The target is an SH3 domain-containing protein from Streptomyces, possibly a single domain of it.

Target sequence: MSKSCGGWSHQDPNPGSYASMAGSYHIETGPYQSCPAVALAASGKKVWFHCYVTNAYGNRWTYIRIAGTNTSGWMSNDNFTRQSGPSTHC

Starting minibinder: DTVTVRAPDGEVMRLSPAKRRRHLRRVLRSRRASPELKRAAARLLRRIGRIPPRRFVRELERALAASQ

Predicted complex (target, then binder):
């Protein structure tokens, strides 16, 4: 098993897809809870969905951008609410 | 009824009864999951509903530890 925070390709195939943060959680450099934080995505913030991956544990993580910012990274799929639009595997 | 499964690196999976089967299938399809974790997922999927939740957690945590 290779668990890495880097080397995860991502795209934005559905530019209108979004969700809201269900609570305040850090955006990470990779799709594991142990990866370094990039920034805090505060509860209720709108985030744009790019694409998702399944990590080595079977957990789904989505590459997102916080709406109105250039801040992007990986977020656990457990942390979203009010999702709208398609979500596509990277 | 939701169980918590913890990986050695601290990653947490909270798995309601409905989610357990789906999660095991995701592991089996994952390109990143180890062969050992996939073998454990296949074994658990065959036995799910026939073993107590504590055994599900113990066996999955053991496989996660062995995958490190």
């Amino acid at each position: 098993m290779s668990k890495s925070c880097g080397g995860w390709s991502h795209q934005d195939p559905n530019p209108g897809s979004y969700a809201s943060m269900a609570g305040s959680y850090h955006i990470e450099t990779g799709p594991y809870q142990s990866c370094p934080a990039v920034a805090l995505a505060a509860s209720g913030k709108k985030v744009w969905f790019h694409c998702y991956v399944t990590n080595a544990y079977g957990n789904r993580w989505t590459y997102i951008r916080i709406a109105g910012t250039n801040t992007s990274g990986w977020m656990s799929n457990d942390n979203f609410t009010r999702q709208s639009g398609p979500s596509t595997h990277c | 009824d939701t169980v918590t499964v913890r990986a050695p690196d601290g990653e947490v999976m909270r798995l309601s009864p409905a989610k357990r089967r789906r999660h095991l299938r995701r592991v089996l399809r994952s390109r990143r999951a180890s062969p050992e974790l996939k073998r454990a997922a296949a074994r658990l999927l065959r036995r799910i509903g026939r073993i107590p939740p504590r055994r599900f957690v113990r066996e999955l945590e053991r496989a996660l530890a062995a995958s490190q």

All complexes of target and binder were modelled, and the binding outcomes drawn from them are predictions, not measurements.

## Trial 1: Ala33 to Gly

Changing the binder's loop residue Ala33 to Gly left the ranking about level with the starting design. Alanine had only grazed the target's Ala56, and glycine did the same, so the methyl group apparently contributed little. The starting design remained the running best.

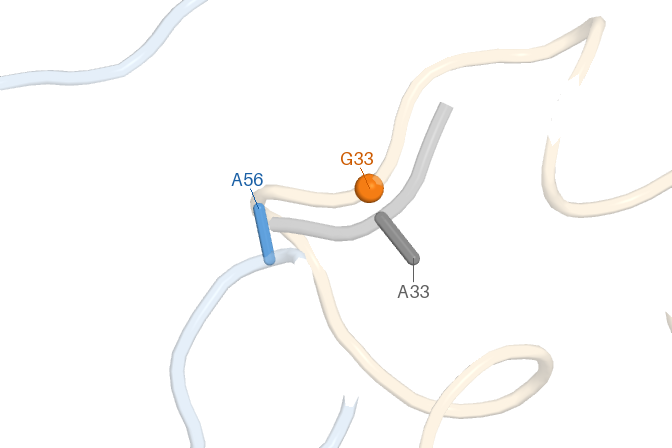
Ala33 to Gly beside target Ala56, with the old side chain in gray, the new one in orange and target residues in blue. Throughout, dashed lines are the polar contacts of just the one model drawn; only those that persist from model to model count as bonds in the text.

## Trial 2: Leu37 to Lys

The mutation Leu37 to Lys, in the binder's second helix, ranked far lower. Leucine had made only marginal contact with target Ala56, yet the variant could not be placed on the target with confidence. So small a contact hardly explains this; the leucine may instead support the binder's own hydrophobic packing.

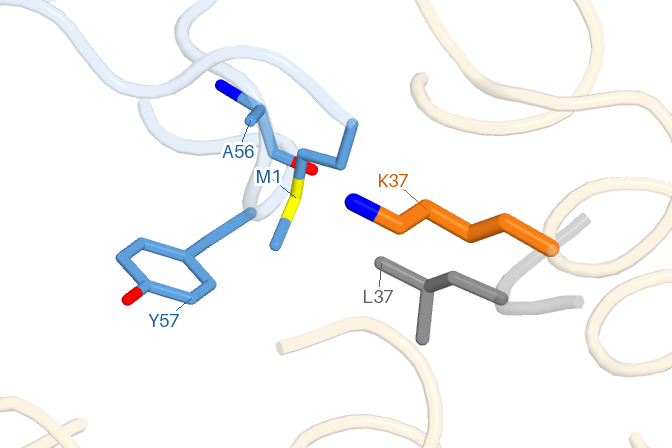
Leu37 to Lys, overlaid on the earlier pose, with target Met1, Ala56 and Tyr57.

## Trial 3: Arg26 to Lys

With Arg26 to Lys in the first helix, predicted affinity was essentially unchanged. Arginine had packed against target Arg60 despite their shared positive charge. Lysine added packing on target Gly58 but kept the same charge pairing, which may be why little changed. The mutation was not kept.

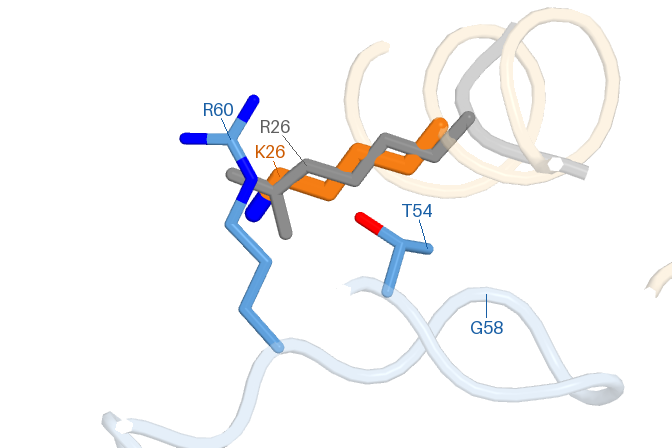
Arg26 to Lys with target Thr54, Gly58 and Arg60.

## Trial 4: Arg32 to Glu

Replacing the loop residue Arg32 with Glu gave a design that scored above the running best. Arginine had lain against the target's Trp8 and Ala56; glutamate kept both and also packed on Asn55. Elsewhere, binder Ser30 gained a hydrogen bond to the backbone of target Asn55, and binder Glu11 gained one to target Trp61 while losing its packing on Tyr32.

Glutamate formed no salt bridge. Its shorter side chain may have fitted better, or its charge may have eased repulsion in this arginine-rich stretch of the binder. The variant became the running best.

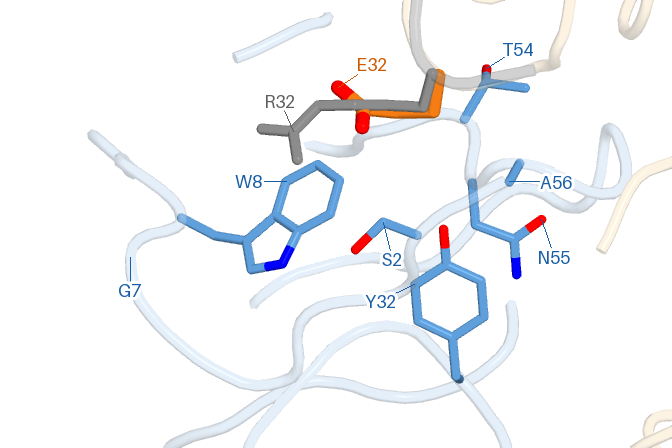
Arg32 to Glu with target residues including Trp8, Asn55 and Ala56.

## Trial 5: His23 to Lys

His23 to Lys, in the first helix, made the modelled interaction much weaker. Histidine had hydrogen bonded to the backbone of target Tyr57 and packed on Gly58 and Asn59. Lysine bonded to the Gly58 backbone and to Asn59 instead, giving up the Tyr57 bond and the packing on Asn59. A compact, rigid ring seems to suit this turn of the target better than a flexible charged chain.

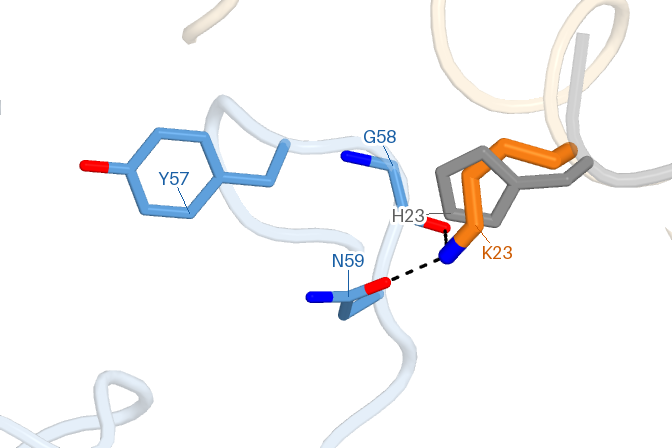
His23 to Lys with target Tyr57, Gly58 and Asn59.

## Trial 6: Leu37 to Gly

The variant carrying Leu37 to Gly was far inferior by the score. The light touch on target Ala56 disappeared and the binder shifted. Its Arg14 found a salt bridge with target Asp78, but its Glu11 lost the bond to Trp61 and its His23 came off Gly58. Like lysine, glycine lacks a branched hydrophobic side chain, which again suggested a structural role for leucine.

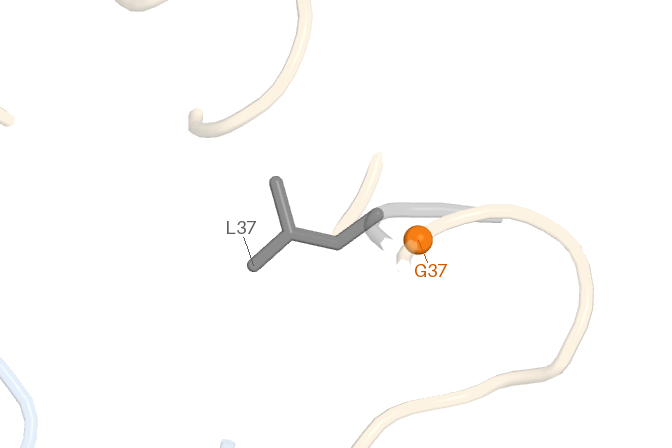
Leu37 to Gly, with the old binder overlaid on the new pose and no target residue near enough to draw.

## Trial 7: Met13 to Tyr

Predicted affinity was much lower after Met13 to Tyr in the second strand. Methionine had packed on the target's Tyr57 and Asn59, whereas tyrosine only brushed Tyr57. The pose moved, and binder Ser30 lost its bond to target Asn55. The stiff aromatic ring probably could not fit where the slender, flexible methionine had lain.

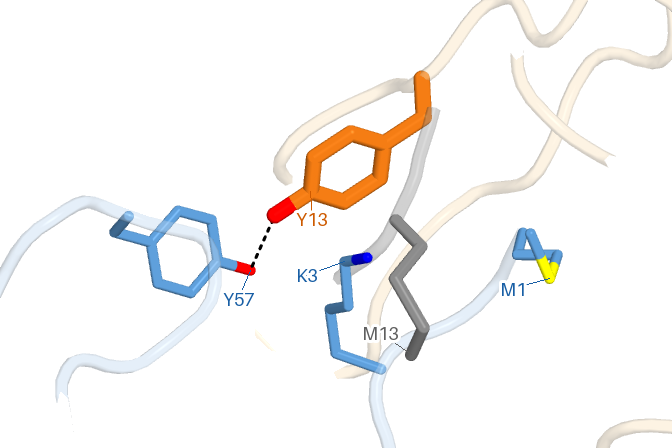
Met13 to Tyr, with the old binder overlaid on the new pose, near target Met1, Lys3 and Tyr57.

## Trial 8: Ala7 to Gly, Arg26 to His, Glu32 to Ala

Together, Ala7 to Gly, Arg26 to His and Glu32 to Ala ranked far below the running best. No reliable pose emerged. Ala7, in the first strand, had packed on target Tyr57, Arg26 on Gly58 and Arg60, and Glu32 on Trp8, Asn55 and Ala56. Each replacement was smaller, so packing may have suffered at several sites, but no single mutation could be blamed.

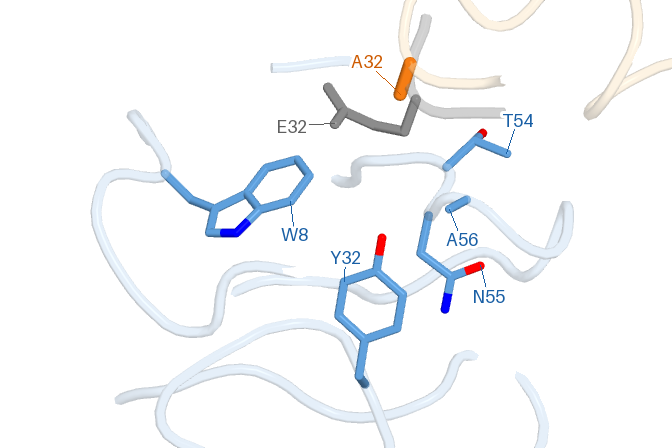
Glu32 to Ala, overlaid on the earlier pose, with target residues including Trp8, Asn55 and Ala56.

## Trial 9: Arg31 to Thr, Glu32 to Val, Ser67 to Ile

The combination of Arg31 to Thr, Glu32 to Val and Ser67 to Ile scored far below the running best. Loop position 31 had no lasting target contact either way, and valine kept glutamate's packing partners. In the third helix, Ser67 had shared a backbone hydrogen bond with target Met1, while isoleucine merely skimmed Met1 and Tyr57. Binder Ser30 also lost its bond to target Asn55. Those losses may have mattered, though the mutations' effects could not be separated.

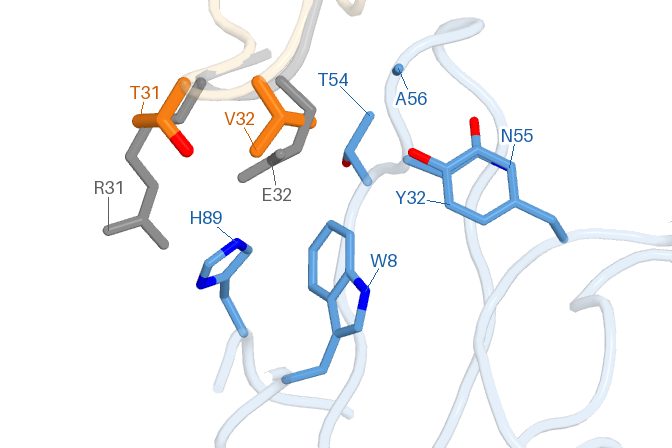
Glu32 to Val and Arg31 to Thr with target residues including Trp8, Asn55 and Ala56.

## Trial 10: Ala33 to Ser

Ala33 to Ser scored about the same as the running best. Where alanine had grazed target Ala56, serine hydrogen bonded to its backbone. Binder Ser30 gained packing and a hydrogen bond at target Thr54, while binder Asp9 lost its packing on Ser34. The new polar contacts brought no clear net benefit, and the mutation was not carried forward from this trial.

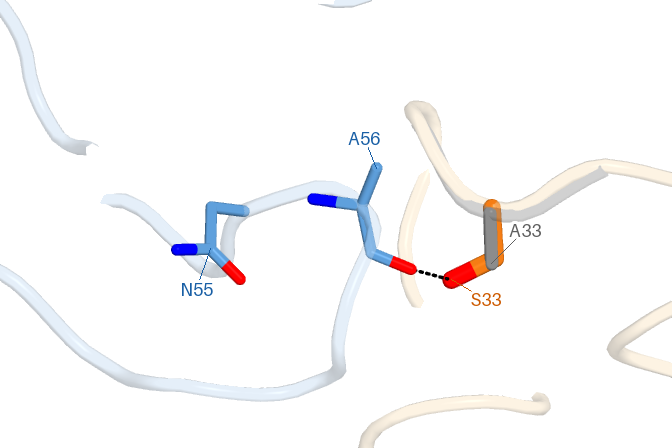
Ala33 to Ser with target Asn55 and Ala56.

## Trial 11: Val27 to Ile, Ser30 to Asp, Leu37 to Ala

The modelled interaction became far weaker with Val27 to Ile, Ser30 to Asp and Leu37 to Ala. Val27, in the first helix, had lightly touched target Tyr57 and Gly58, Ser30 had bonded to the Asn55 backbone, and Leu37 had grazed Ala56. The binder shifted, and none of the replacements held a contact.

As with Leu37 to Gly, binder Arg14 paired with target Asp78, which made the loss of leucine a suspect. Aspartate, unable to donate a hydrogen bond as serine's hydroxyl can, may also have contributed.

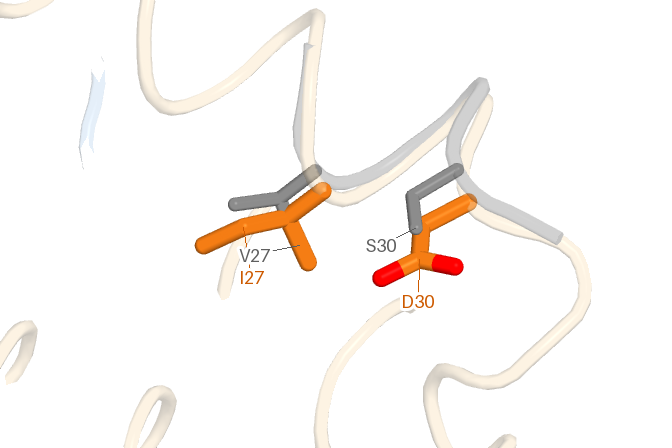
Ser30 to Asp and Val27 to Ile, with the old binder overlaid on the new pose and no target residue within drawing range.

## Trial 12: Ser67 to Val

Ser67 to Val ranked lower than the running best. The backbone hydrogen bond with target Met1 gave way to faint contact with Met1 and Ala56, and binder Ser30 lost its bond to target Asn55. Both bonds had also vanished in the variant containing Ile67, so a beta-branched side chain may disturb how this helix end sits.

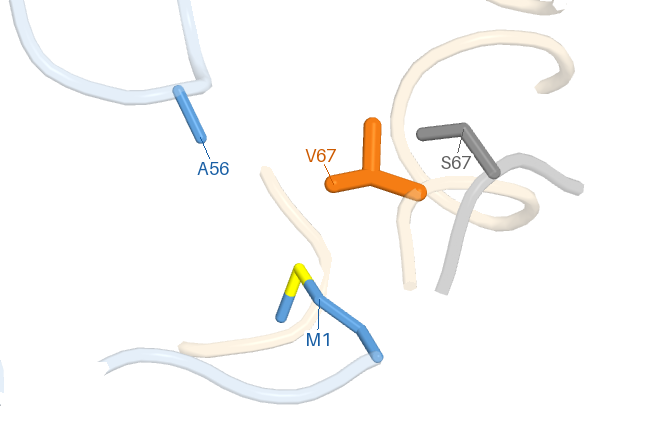
Ser67 to Val with target Met1 and Ala56.

## Trial 13: Val27 to Ile, Ala33 to Ser, Leu64 to Phe

Combining Val27 to Ile, Ala33 to Ser and Leu64 to Phe proved superior by the score. Isoleucine packed on target Tyr57, which valine had hardly reached, and phenylalanine took over leucine's packing on that residue from the third helix. Serine again bonded to the backbone of target Ala56, with binder Ser30 engaging Thr54.

Since Ser33 alone had been neutral, fuller hydrophobic packing around Tyr57 was a plausible cause, but no mutation could be credited individually. All three were carried forward, alongside Glu32, in the new running best.

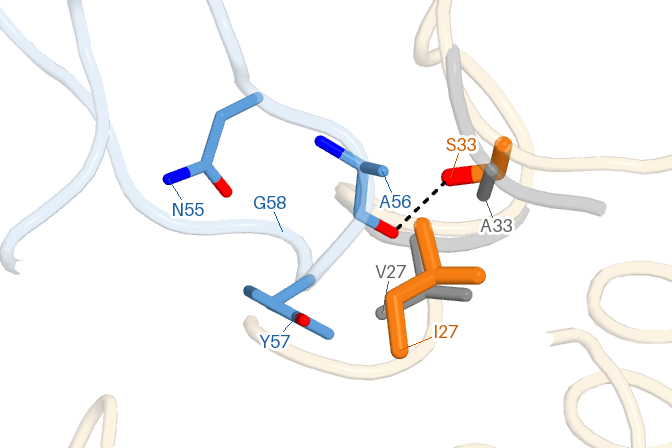
Val27 to Ile and Ala33 to Ser with target Asn55, Ala56, Tyr57 and Gly58.

## Trial 14: Glu11 to Asp, Val12 to Gln, Gln68 to Tyr

Glu11 to Asp, Val12 to Gln and Gln68 to Tyr together gave much lower predicted affinity. From the second strand, Glu11 had packed on target Tyr32, Gln33 and Tyr57 and hydrogen bonded to Asn55, Asn59 and the Gln33 backbone. The shorter aspartate kept only the Gln33 packing and lay near the like-charged target Asp78.

Gln12 lost valine's backbone bond to target Gln33, while Tyr68 at the binder's tip remained peripheral. Binder Asp9 also lost its polar links to target Lys3 and Tyr57. Disruption of the strand's network was the likeliest explanation, although no mutation was isolated.

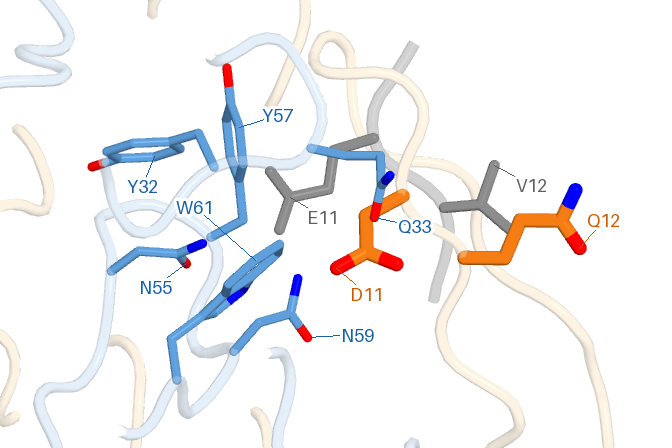
Glu11 to Asp and Val12 to Gln with target residues including Gln33, Asn55, Tyr57 and Asn59.

## Trial 15: His23 to Lys

Tried on the current running best, His23 to Lys was inferior by the score. Lysine again traded the bond to the target's Tyr57 backbone for bonds to Gly58 and Asn59. This time binder Asp9 also lost its salt bridge with target Lys3, and binder Val12 its bond to Gln33. Histidine was thus favored in both backgrounds.

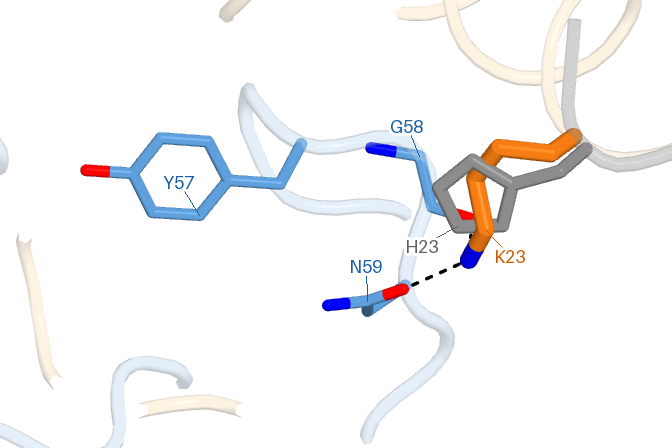
His23 to Lys beside target Tyr57, Gly58 and Asn59.

## Trial 16: Val57 to Ala

Changing the binder's Val57, in the third helix, to Ala made no real difference to the ranking. Neither residue stayed in contact with the target, and the helix apparently tolerated the smaller side chain. Valine was retained.

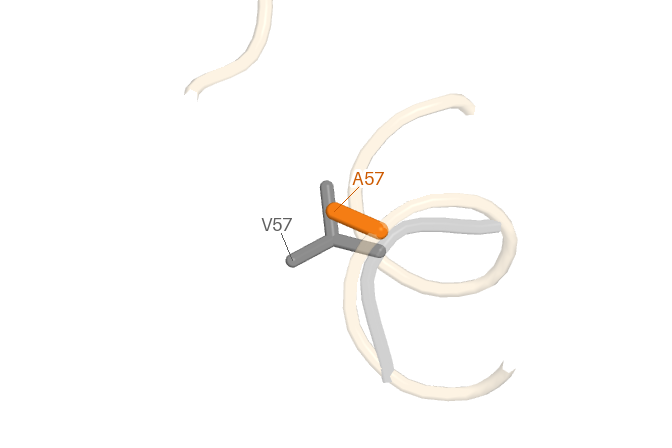
Binder Val57 to Ala, with no target residue close enough to show.

## Trial 17: Asp9 to Ile

Asp9 to Ile, in the loop between the strands, scored far below the running best. Aspartate had packed on target Lys3 and Tyr57, forming a salt bridge with the former and a hydrogen bond with the latter. With isoleucine, the binder's placement became uncertain. A hydrocarbon side chain can supply neither polar link, and it may also have strained the turn.

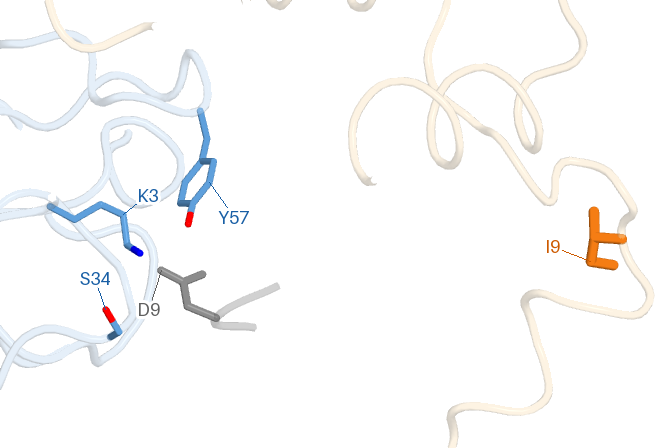
Asp9 to Ile, overlaid on the earlier pose, with target Lys3, Ser34 and Tyr57.

## Trial 18: Arg26 to Asn, Ile27 to Val, Gln68 to Phe

With Arg26 to Asn, Ile27 to Val and Gln68 to Phe, the modelled interaction was weaker. Asparagine removed the like-charge pairing with target Arg60 and hydrogen bonded to Arg60 and the Gly58 backbone. Phenylalanine packed on target Tyr57, which glutamine had only skimmed, but valine gave up isoleucine's packing there. That loss may have outweighed the apparent gains, though the contacts did not settle the matter.

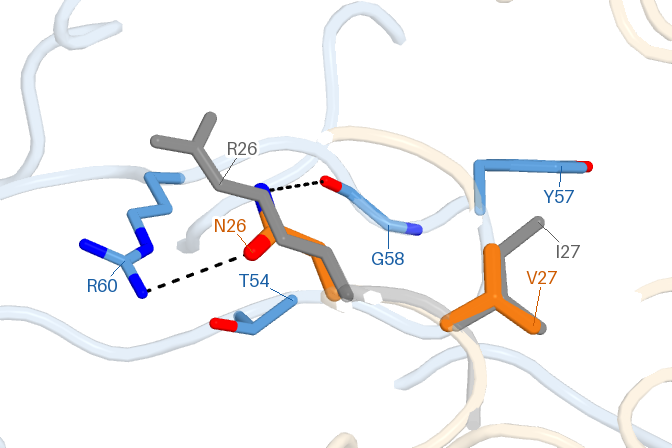
Arg26 to Asn and Ile27 to Val with target Thr54, Tyr57, Gly58 and Arg60.

## The overall best

The design from trial 13 was the overall best. It ranked higher than the start, had a confidently predicted interface, and carried Val27 to Ile, Arg32 to Glu, Ala33 to Ser and Leu64 to Phe.

Final sequence: DTVTVRAPDGEVMRLSPAKRRRHLRRILRSRESSPELKRAAARLLRRIGRIPPRRFVRELERAFAASQ

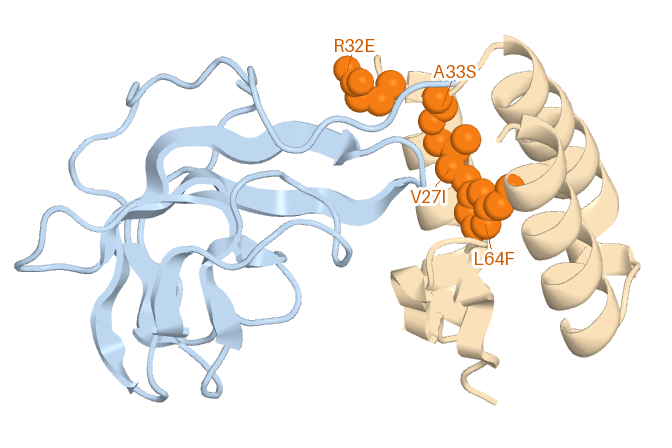
The whole final complex, with the target in pale blue, the binder in pale orange and the changed side chains as orange spheres.

## What this target wants

The predictions favor a binder built around the target's Tyr57 and the turn from Asn55 to Asn59. Binder Ala7, Met13, Ile27 and Phe64 surround that tyrosine with hydrophobic side chains, with flexible methionine preferred at 13.

Polar groups appear to need the right reach and shape: binder Asp9 for target Lys3 and Tyr57, Glu11 for Gln33, Asn55 and Asn59, and His23 for the Tyr57 backbone. Glutamate is favored over arginine at binder position 32, against target Trp8, Asn55 and Ala56. Serines at 30 and 33 bond to the target backbone nearby, although 33 also tolerates alanine or glycine.

The predictions argue against lysine at binder position 23, tyrosine at 13, isoleucine at 9, beta-branching at 67 and, less certainly, shortening Glu11. They also favor keeping Leu37, despite its scant contact with the target.